The target is human serine/threonine-protein phosphatase CPPED1.

Target sequence: MSAAEAGGVFHRARGRTLAAFPAEKESEWKGPFYFILGADPQFGLIKAWSTGDCDNGGDEWEQEIRLTEQAVQAINKLNPKPKFFVLCGDLIHAMPGKPWRTEQTEDLKRVLRAVDRAIPLVLVSGNHDIGNTPTAETVEEFCRTWGDDYFSFWVGGVLFLVLNSQFYENPSKCPSLKQAQDQWLDEQLSIARQRHCQHAIVFQHIPLFLESIDEDDDYYFNLSKSTRKKLADKFIHAGVKVVFSGHYHRNAGGTYQNLDMVVSSAIGCQLGRDPHGLRVVVVTAEKIVHRYYSLDELSEKGIEDDLMDLIKKK

Starting minibinder sequence: SMKVKIEIRADSPETLEKVIEIVKEIAEILGLKVEITREGDTVRVEIKGVSPYLLRMALSIIVREARELGAKVEFRIEKE

In silico complex, binder last:
Amino acid sequence: MSAAEAGGVFHRARGRTLAAFPAEKESEWKGPFYFILGADPQFGLIKAWSTGDCDNGGDEWEQEIRLTEQAVQAINKLNPKPKFFVLCGDLIHAMPGKPWRTEQTEDLKRVLRAVDRAIPLVLVSGNHDIGNTPTAETVEEFCRTWGDDYFSFWVGGVLFLVLNSQFYENPSKCPSLKQAQDQWLDEQLSIARQRHCQHAIVFQHIPLFLESIDEDDDYYFNLSKSTRKKLADKFIHAGVKVVFSGHYHRNAGGTYQNLDMVVSSAIGCQLGRDPHGLRVVVVTAEKIVHRYYSLDELSEKGIEDDLMDLIKKK
Amino acid sequence: SMKVKIEIRADSPETLEKVIEIVKEIAEILGLKVEITREGDTVRVEIKGVSPYLLRMALSIIVREARELGAKVEFRIEKE
């Protein structure tokens, strides 16, 4: 095993932190800055979708490779560089125990190694990465492969929280793991309340809601009404400004009080009419501004002037 | 196993035809068994499958697409 494999470009989260952003260097406001959010590269879904075999892995994913390579190339061209690139779950399509999972994983690792080494990766677990009904074993497999399933880190005085949202969908085979995340989350939200952070931001794969906190449960793409209300109230009380999610493969979102739910469409297979794309998220002292770009737009034209002005503003 | 029963009503026959095509397409994509009947302005759909998560995904997509086309949709989930 080479030293490059041990140190890796991924900066895997461990100990509920991310070493790419040491807290002692990131505790004070250093914005404006921006980051790139992608979701659902989900290697294998396009084939599984086209053949009616979505419960299995899909036996090819060349189109997802090309789309994700295009995303990586677009990110690598950006100047100034984004602070990090977050993938908001469903990294691959094959769930634990399904065929092609190993091959999809290795191909995604290869593609992500092409990200500029100055741009840390932040990886969020999705239901395809840890299973719809996670177990201690499936969570451990994710953690060995990609790093911790939940953790926090600081960038320029902003607290970022990464959650394993599958524990809120179905913790039935891992209730103690959900309990551990709940205790950890309450601790992190207490830190956010102490007002040493400029903003607090959550990444989780499953959206709280798609349009409104009061919408009906849709039984797949949102969290149940009681669950999402409880989480949203905790986030609001702690001063969390926005939750970013994937999972829906369509752009969506809404506002509940002063909390924004932002659902970002897919790099990979689309379930609506959005183009394959990435979300540019700009963080200023006062606000968080974001915009979804098609891969073609971002590659050819870069970030629009109004967002670039915010990124460069003092 | 689980099954889902969906009742879809619309004033426009064209809307009901589009909904039927969506139901057939999603059921085929997700590998789910579907029965569709139409009586006047109402389409009734029964979907069965062994994967509860695929069934829930199908339900979510069908209900949203039908409502976006202007149809009124009711459903229930049954366990066998």

All structures and outcomes here are computed rather than measured, so every effect on binding is a prediction.

Step 1 changes K to E at position 48, S to D at 51 and R to Q at 64. Binder K48 has no stable contact, S51 grazes target D55, and R64, on helix 2, rests against target L210 and Y248 and pairs with D218. Introduced into this binder, the mutations are predicted to be neutral for binding, and the starting design remains the parent. Q64 hydrogen-bonds to target Y248 and R250, perhaps offsetting the lost salt bridge, while D51 sits near the like-charged target D55.

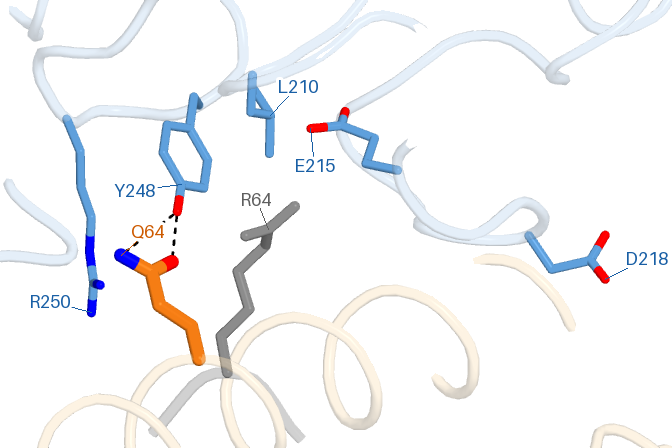
R to Q at position 64, with the old side chain gray, the new one orange, and target D218, Y248 and R250 blue. The close-ups each come from a single predicted structure, whose polar contacts are dashed; some don't hold up in repeat predictions, and the text doesn't count them.

Step 2 changes Y to S at position 53 and R to D at 56, both on helix 2. Y53 lies against target N132 and Y220 and hydrogen-bonds to N170, while R56 pairs with target E169 and contacts Y219. Taken as a pair, the mutations appear to strongly disfavor predicted binding and are dropped. The binder can no longer be placed reliably, possibly because aromatic packing is lost and an acid replaces the partner of target E169.

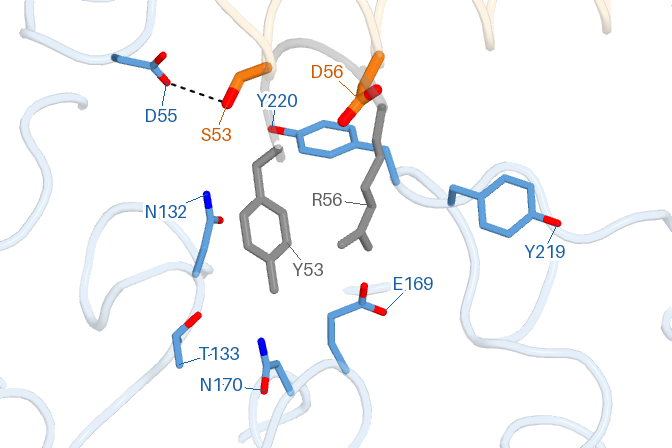
Y to S at position 53 and R to D at 56, with target E169, Y219 and Y220.

Step 3 changes E to Y at position 25, on helix 1, along with K to E at 48 and S to D at 51. Of the old residues, only S51 brushes the target, at D55. Summary for this set: a predicted improvement, giving a new parent. Y25 lightly touches target W49, and D51 again approaches target D55. These contacts hardly explain the gain, and no single mutation can be credited.

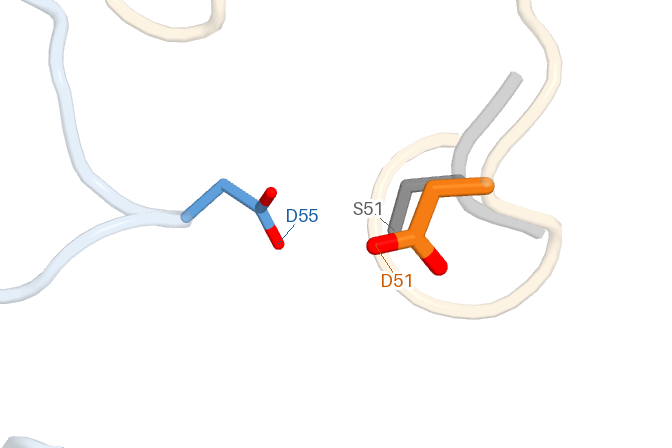
S to D at position 51, with target D55.

Step 4 changes Y to E at position 53, where the tyrosine contacts target N132, E169, N170 and Y220. Introduced into this binder, the glutamate is a large improvement for predicted binding and is kept. It lies against target Y220 and hydrogen-bonds to it, and the binder shifts: Y25 reaches target G272, while R56 loses its salt bridge to target E169. The new seating, which also eases the charge clash between binder D51 and target D55, may matter more than any one bond.

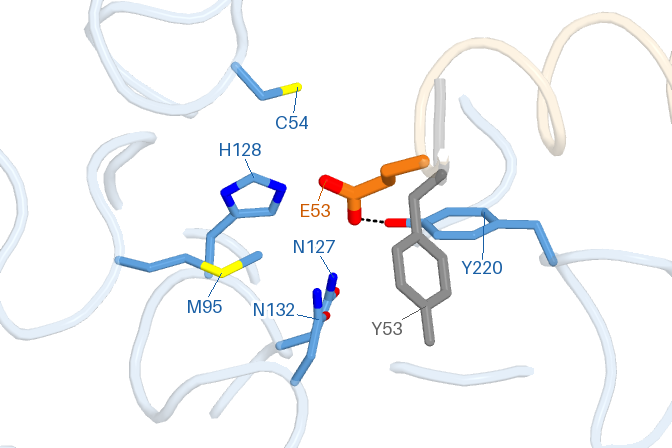
Y to E at position 53, with the old binder overlaid on the new pose, near target N132 and Y220.

Step 5 changes Y to L at position 25, I to E at 29 and E to Y at 53. The old residues touch target G272, W49 and Y220, respectively. Taken together, the mutations appear to strongly disfavor modelled binding, so the parent stays. No reliable placement emerges. Undoing step 4 and putting a charge against target W49 are both plausible causes.

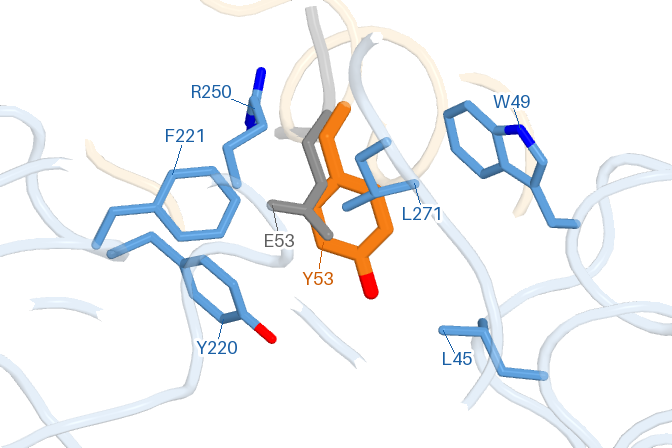
E to Y at position 53, with the old binder overlaid on the new pose and target W49, Y220 and F221 drawn.

Step 6 changes Y to E at position 25 and I to L at 61. Y25 hydrogen-bonds to the backbone of target G272, and I61, on helix 2, sits among target F221, Y248, R250 and L271. Summary for the pair: a neutral change in predicted binding, not carried forward. E25 forms a salt bridge with target R273, while L61 loses touch with target R250. A gain and a loss may be cancelling.

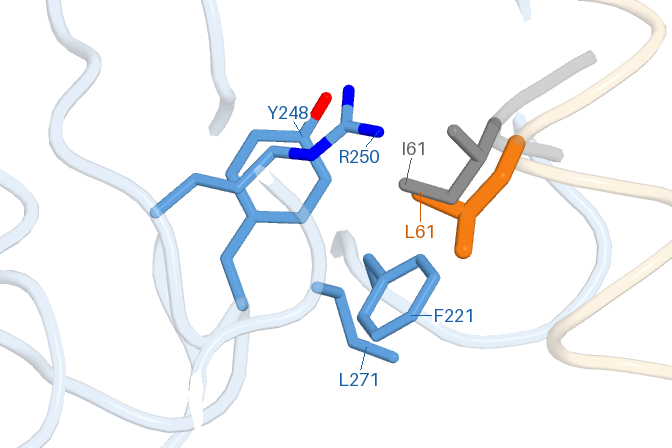
I to L at position 61, with target F221, Y248, R250 and L271.

Step 7 changes L to K at position 30, where helix 1 leans on target W49 and L271. Introduced into this binder, the lysine is a large predicted setback and is discarded. The complex has no dependable arrangement, probably because a charged side chain is costly to bury against these nonpolar residues.

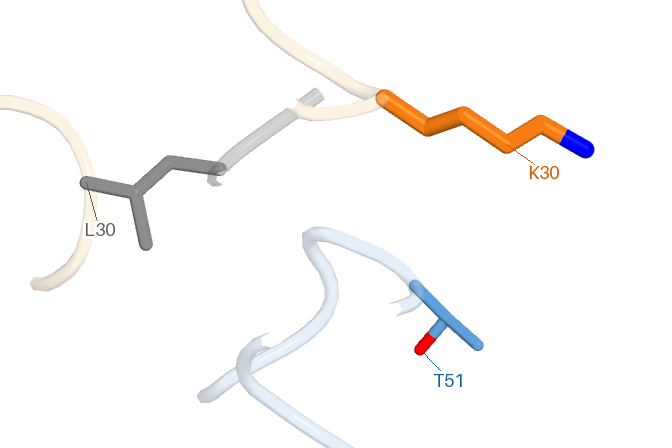
L to K at position 30, with the old binder overlaid on the new pose, near target T51.

Step 8 changes I to W at position 26, a helix 1 residue that just grazes target L271. Taken on its own, the mutation appears to strongly disfavor predicted binding, and the parent stays. W26 presses on target L271 and G272, but binder Y25 loses target G272 and binder I29 loses target W49. The bulky ring seems to gain contact by displacing its neighbors.

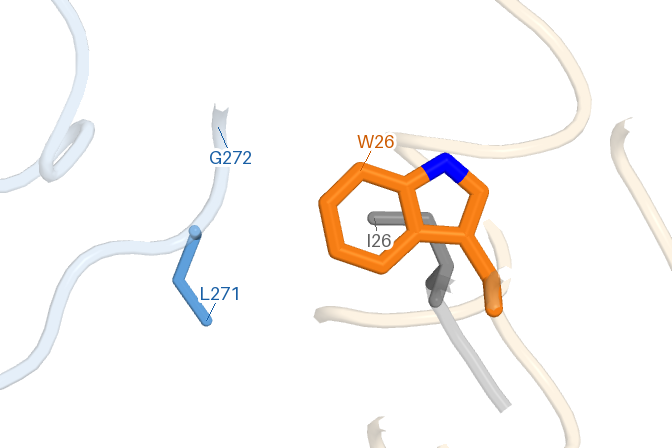
I to W at position 26, with target L271 and G272.

Step 9 changes only Y to E at position 25, removing the ring that lies on target G272. Summary for this mutation: a predicted improvement, and the new parent. E25 pairs with target R273, and binder I29 and S60 gain packing on target L271 and Y219, respectively. Charge pairing probably suits this spot better than the tyrosine's backbone hydrogen bond. By comparison, leucine at 61 seems to mask this benefit in step 6.

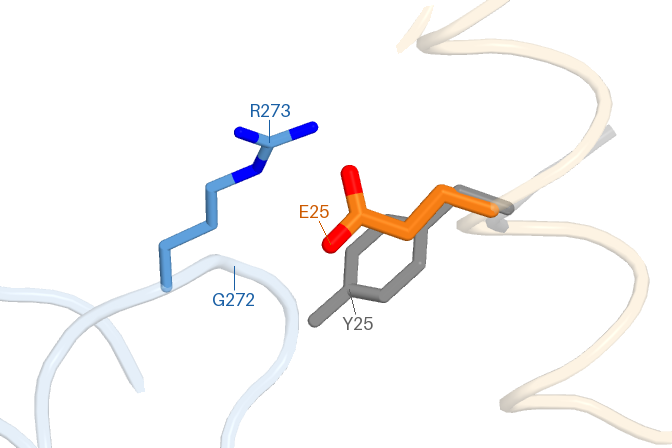
Y to E at position 25, with target G272 and R273.

Step 10 changes I to L at positions 22 and 29, and E to Y at 53. I22 has no lasting contact, I29 rests on target W49 and L271, and E53 bonds to target Y220. Introduced into this binder, the set is a predicted setback and is dropped. L29 keeps the same partners, but Y53 meets target N132 and Y220 without the hydrogen bond. Given step 4, the tyrosine is the likeliest cause, though it is not isolated here.

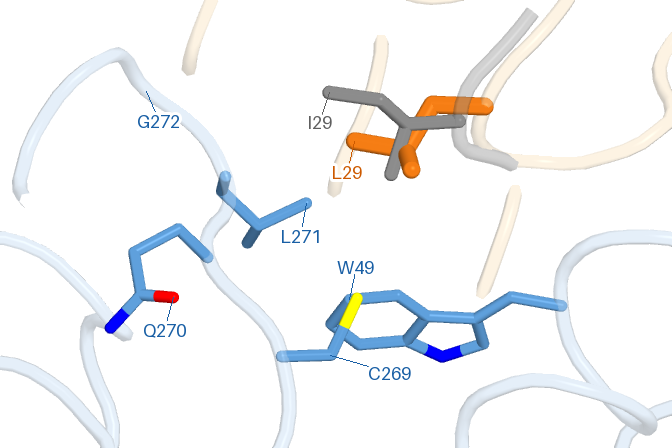
I to L at position 29, with target W49 and L271.

Step 11 changes K to E at position 18, I to Y at 22 and I to L at 61. Only I61 has steady target partners, F221 and L271. Taken as a group, the mutations appear to disfavor computed binding and are not kept. Y22 hydrogen-bonds to target R250 and the L271 backbone, but binder E25 loses its salt bridge, and I29 and L30 come away from target L271. The new bonds may come at the price of unseating helix 1.

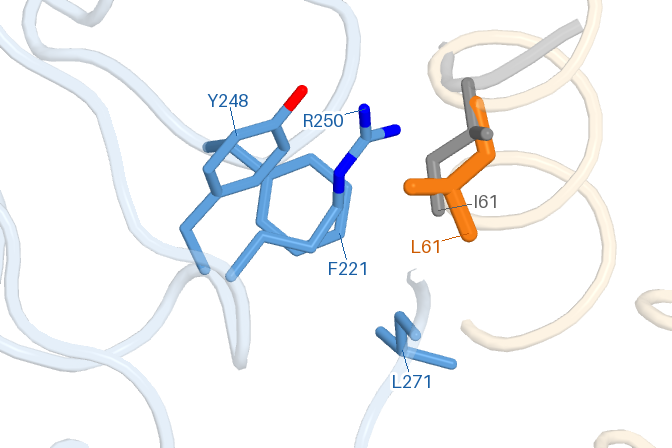
I to L at position 61, beside target F221 and L271.

Step 12 changes I to L at position 26, M to L at 57 and I to L at 61. I26 skims target L271, I61 touches target F221 and L271, and M57 reaches from helix 2 to target W49, Y220, F221 and L271. Summary for the three leucines: a large predicted setback, leaving the parent unchanged. L57 and L61 keep their partners, yet binder I29 and L30 lose target L271, and binder L59 loses target Y219. Side-chain shape probably matters here as well as hydrophobicity.

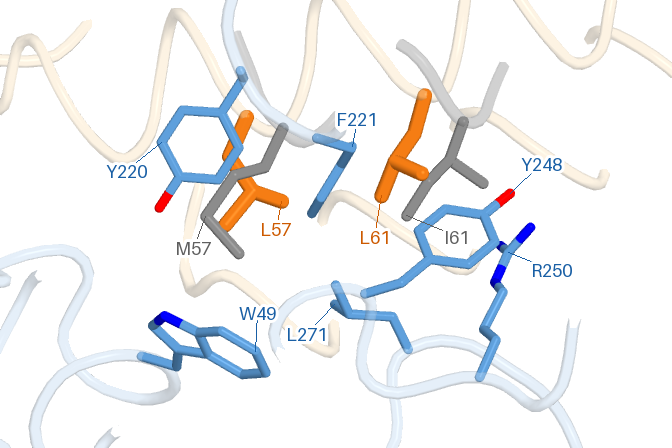
M to L at position 57 and I to L at 61, with target W49, Y220, F221 and L271.

Step 13 changes I to L at position 61, I to Y at 77 and K to E at 79. I61 sits on target F221 and L271, while the other two, on strand 4, make no stable contact. Introduced into this binder, the mutations are a setback for expected binding and are dropped. Y77 and E79 find no partner, and binder S60 loses its hydrogen bond to target D218. Leucine at 61 may contribute, though its unchanged contacts do not explain the loss.

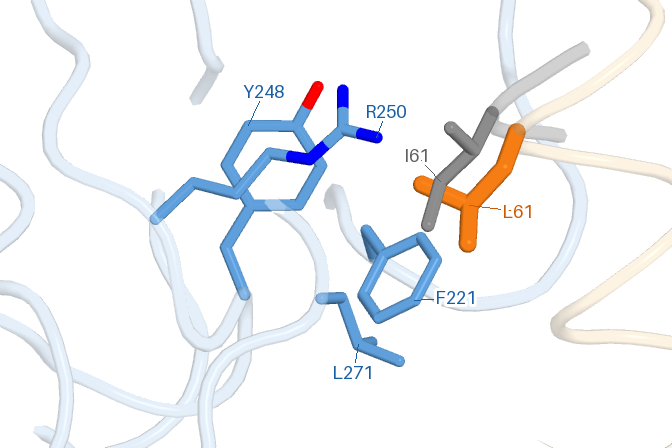
I to L at position 61, among target F221, Y248, R250 and L271.

Step 14 changes I to L at position 61, V to I at 63 and E to R at 68, all on helix 2. I61 touches target F221 and L271, V63 touches target Y219, and E68 lies near the like-charged target E211. Taken together, the mutations appear binding-neutral in the prediction, and the parent stays. R68 pairs with target E211 but approaches the positive R250, and binder E25, E53 and S60 lose polar contacts, so the effects may balance.

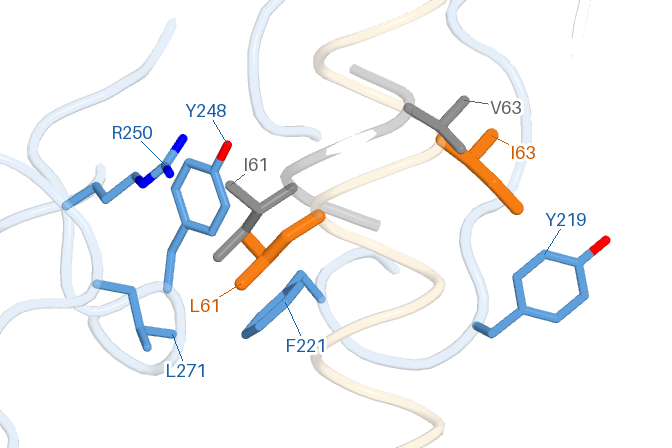
I to L at position 61 and V to I at 63, with target Y219, F221 and L271.

The best design overall comes from step 9 and is predicted to bind far better than the start, with a confidently modelled interface. It carries K to E at position 48, S to D at 51 and Y to E at 53, with position 25 back at its original glutamate.

Final sequence: SMKVKIEIRADSPETLEKVIEIVKEIAEILGLKVEITREGDTVRVEIEGVDPELLRMALSIIVREARELGAKVEFRIEKE

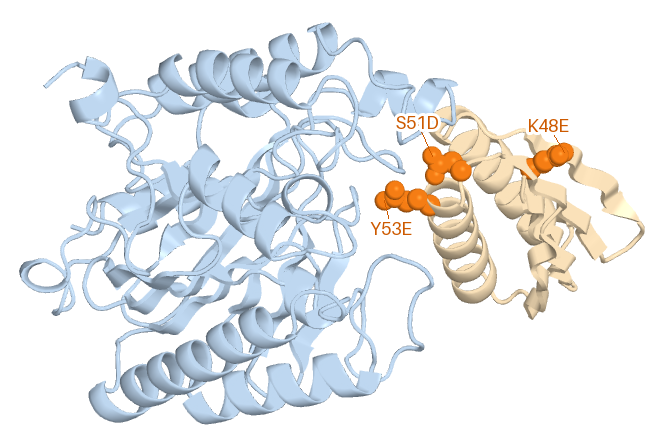
The final complex, with the target pale blue, the binder pale orange and side chains that differ from the start as orange spheres.

Against CPPED1, the predictions favor a closely fitted nonpolar center. Binder I29 and L30 cover target W49 and L271, L54 adds to the packing on target W49, and M57 and I61 extend the patch to target F221. Binder L59, V63 and F75 gather around target Y219.

Around that center they favor matched polar side chains. The best supported are glutamate at 53 for target Y220 and glutamate at 25 for target R273. The model also pairs binder S60 with target D218, R64 with target E215 and D218, and E65 with target R250.

They argue against lysine at 30 and tryptophan at 26. With less certainty, because these mutations come in combinations, they also discourage acids at 29 or 56, tyrosine at 22, and leucine at 57 or 61.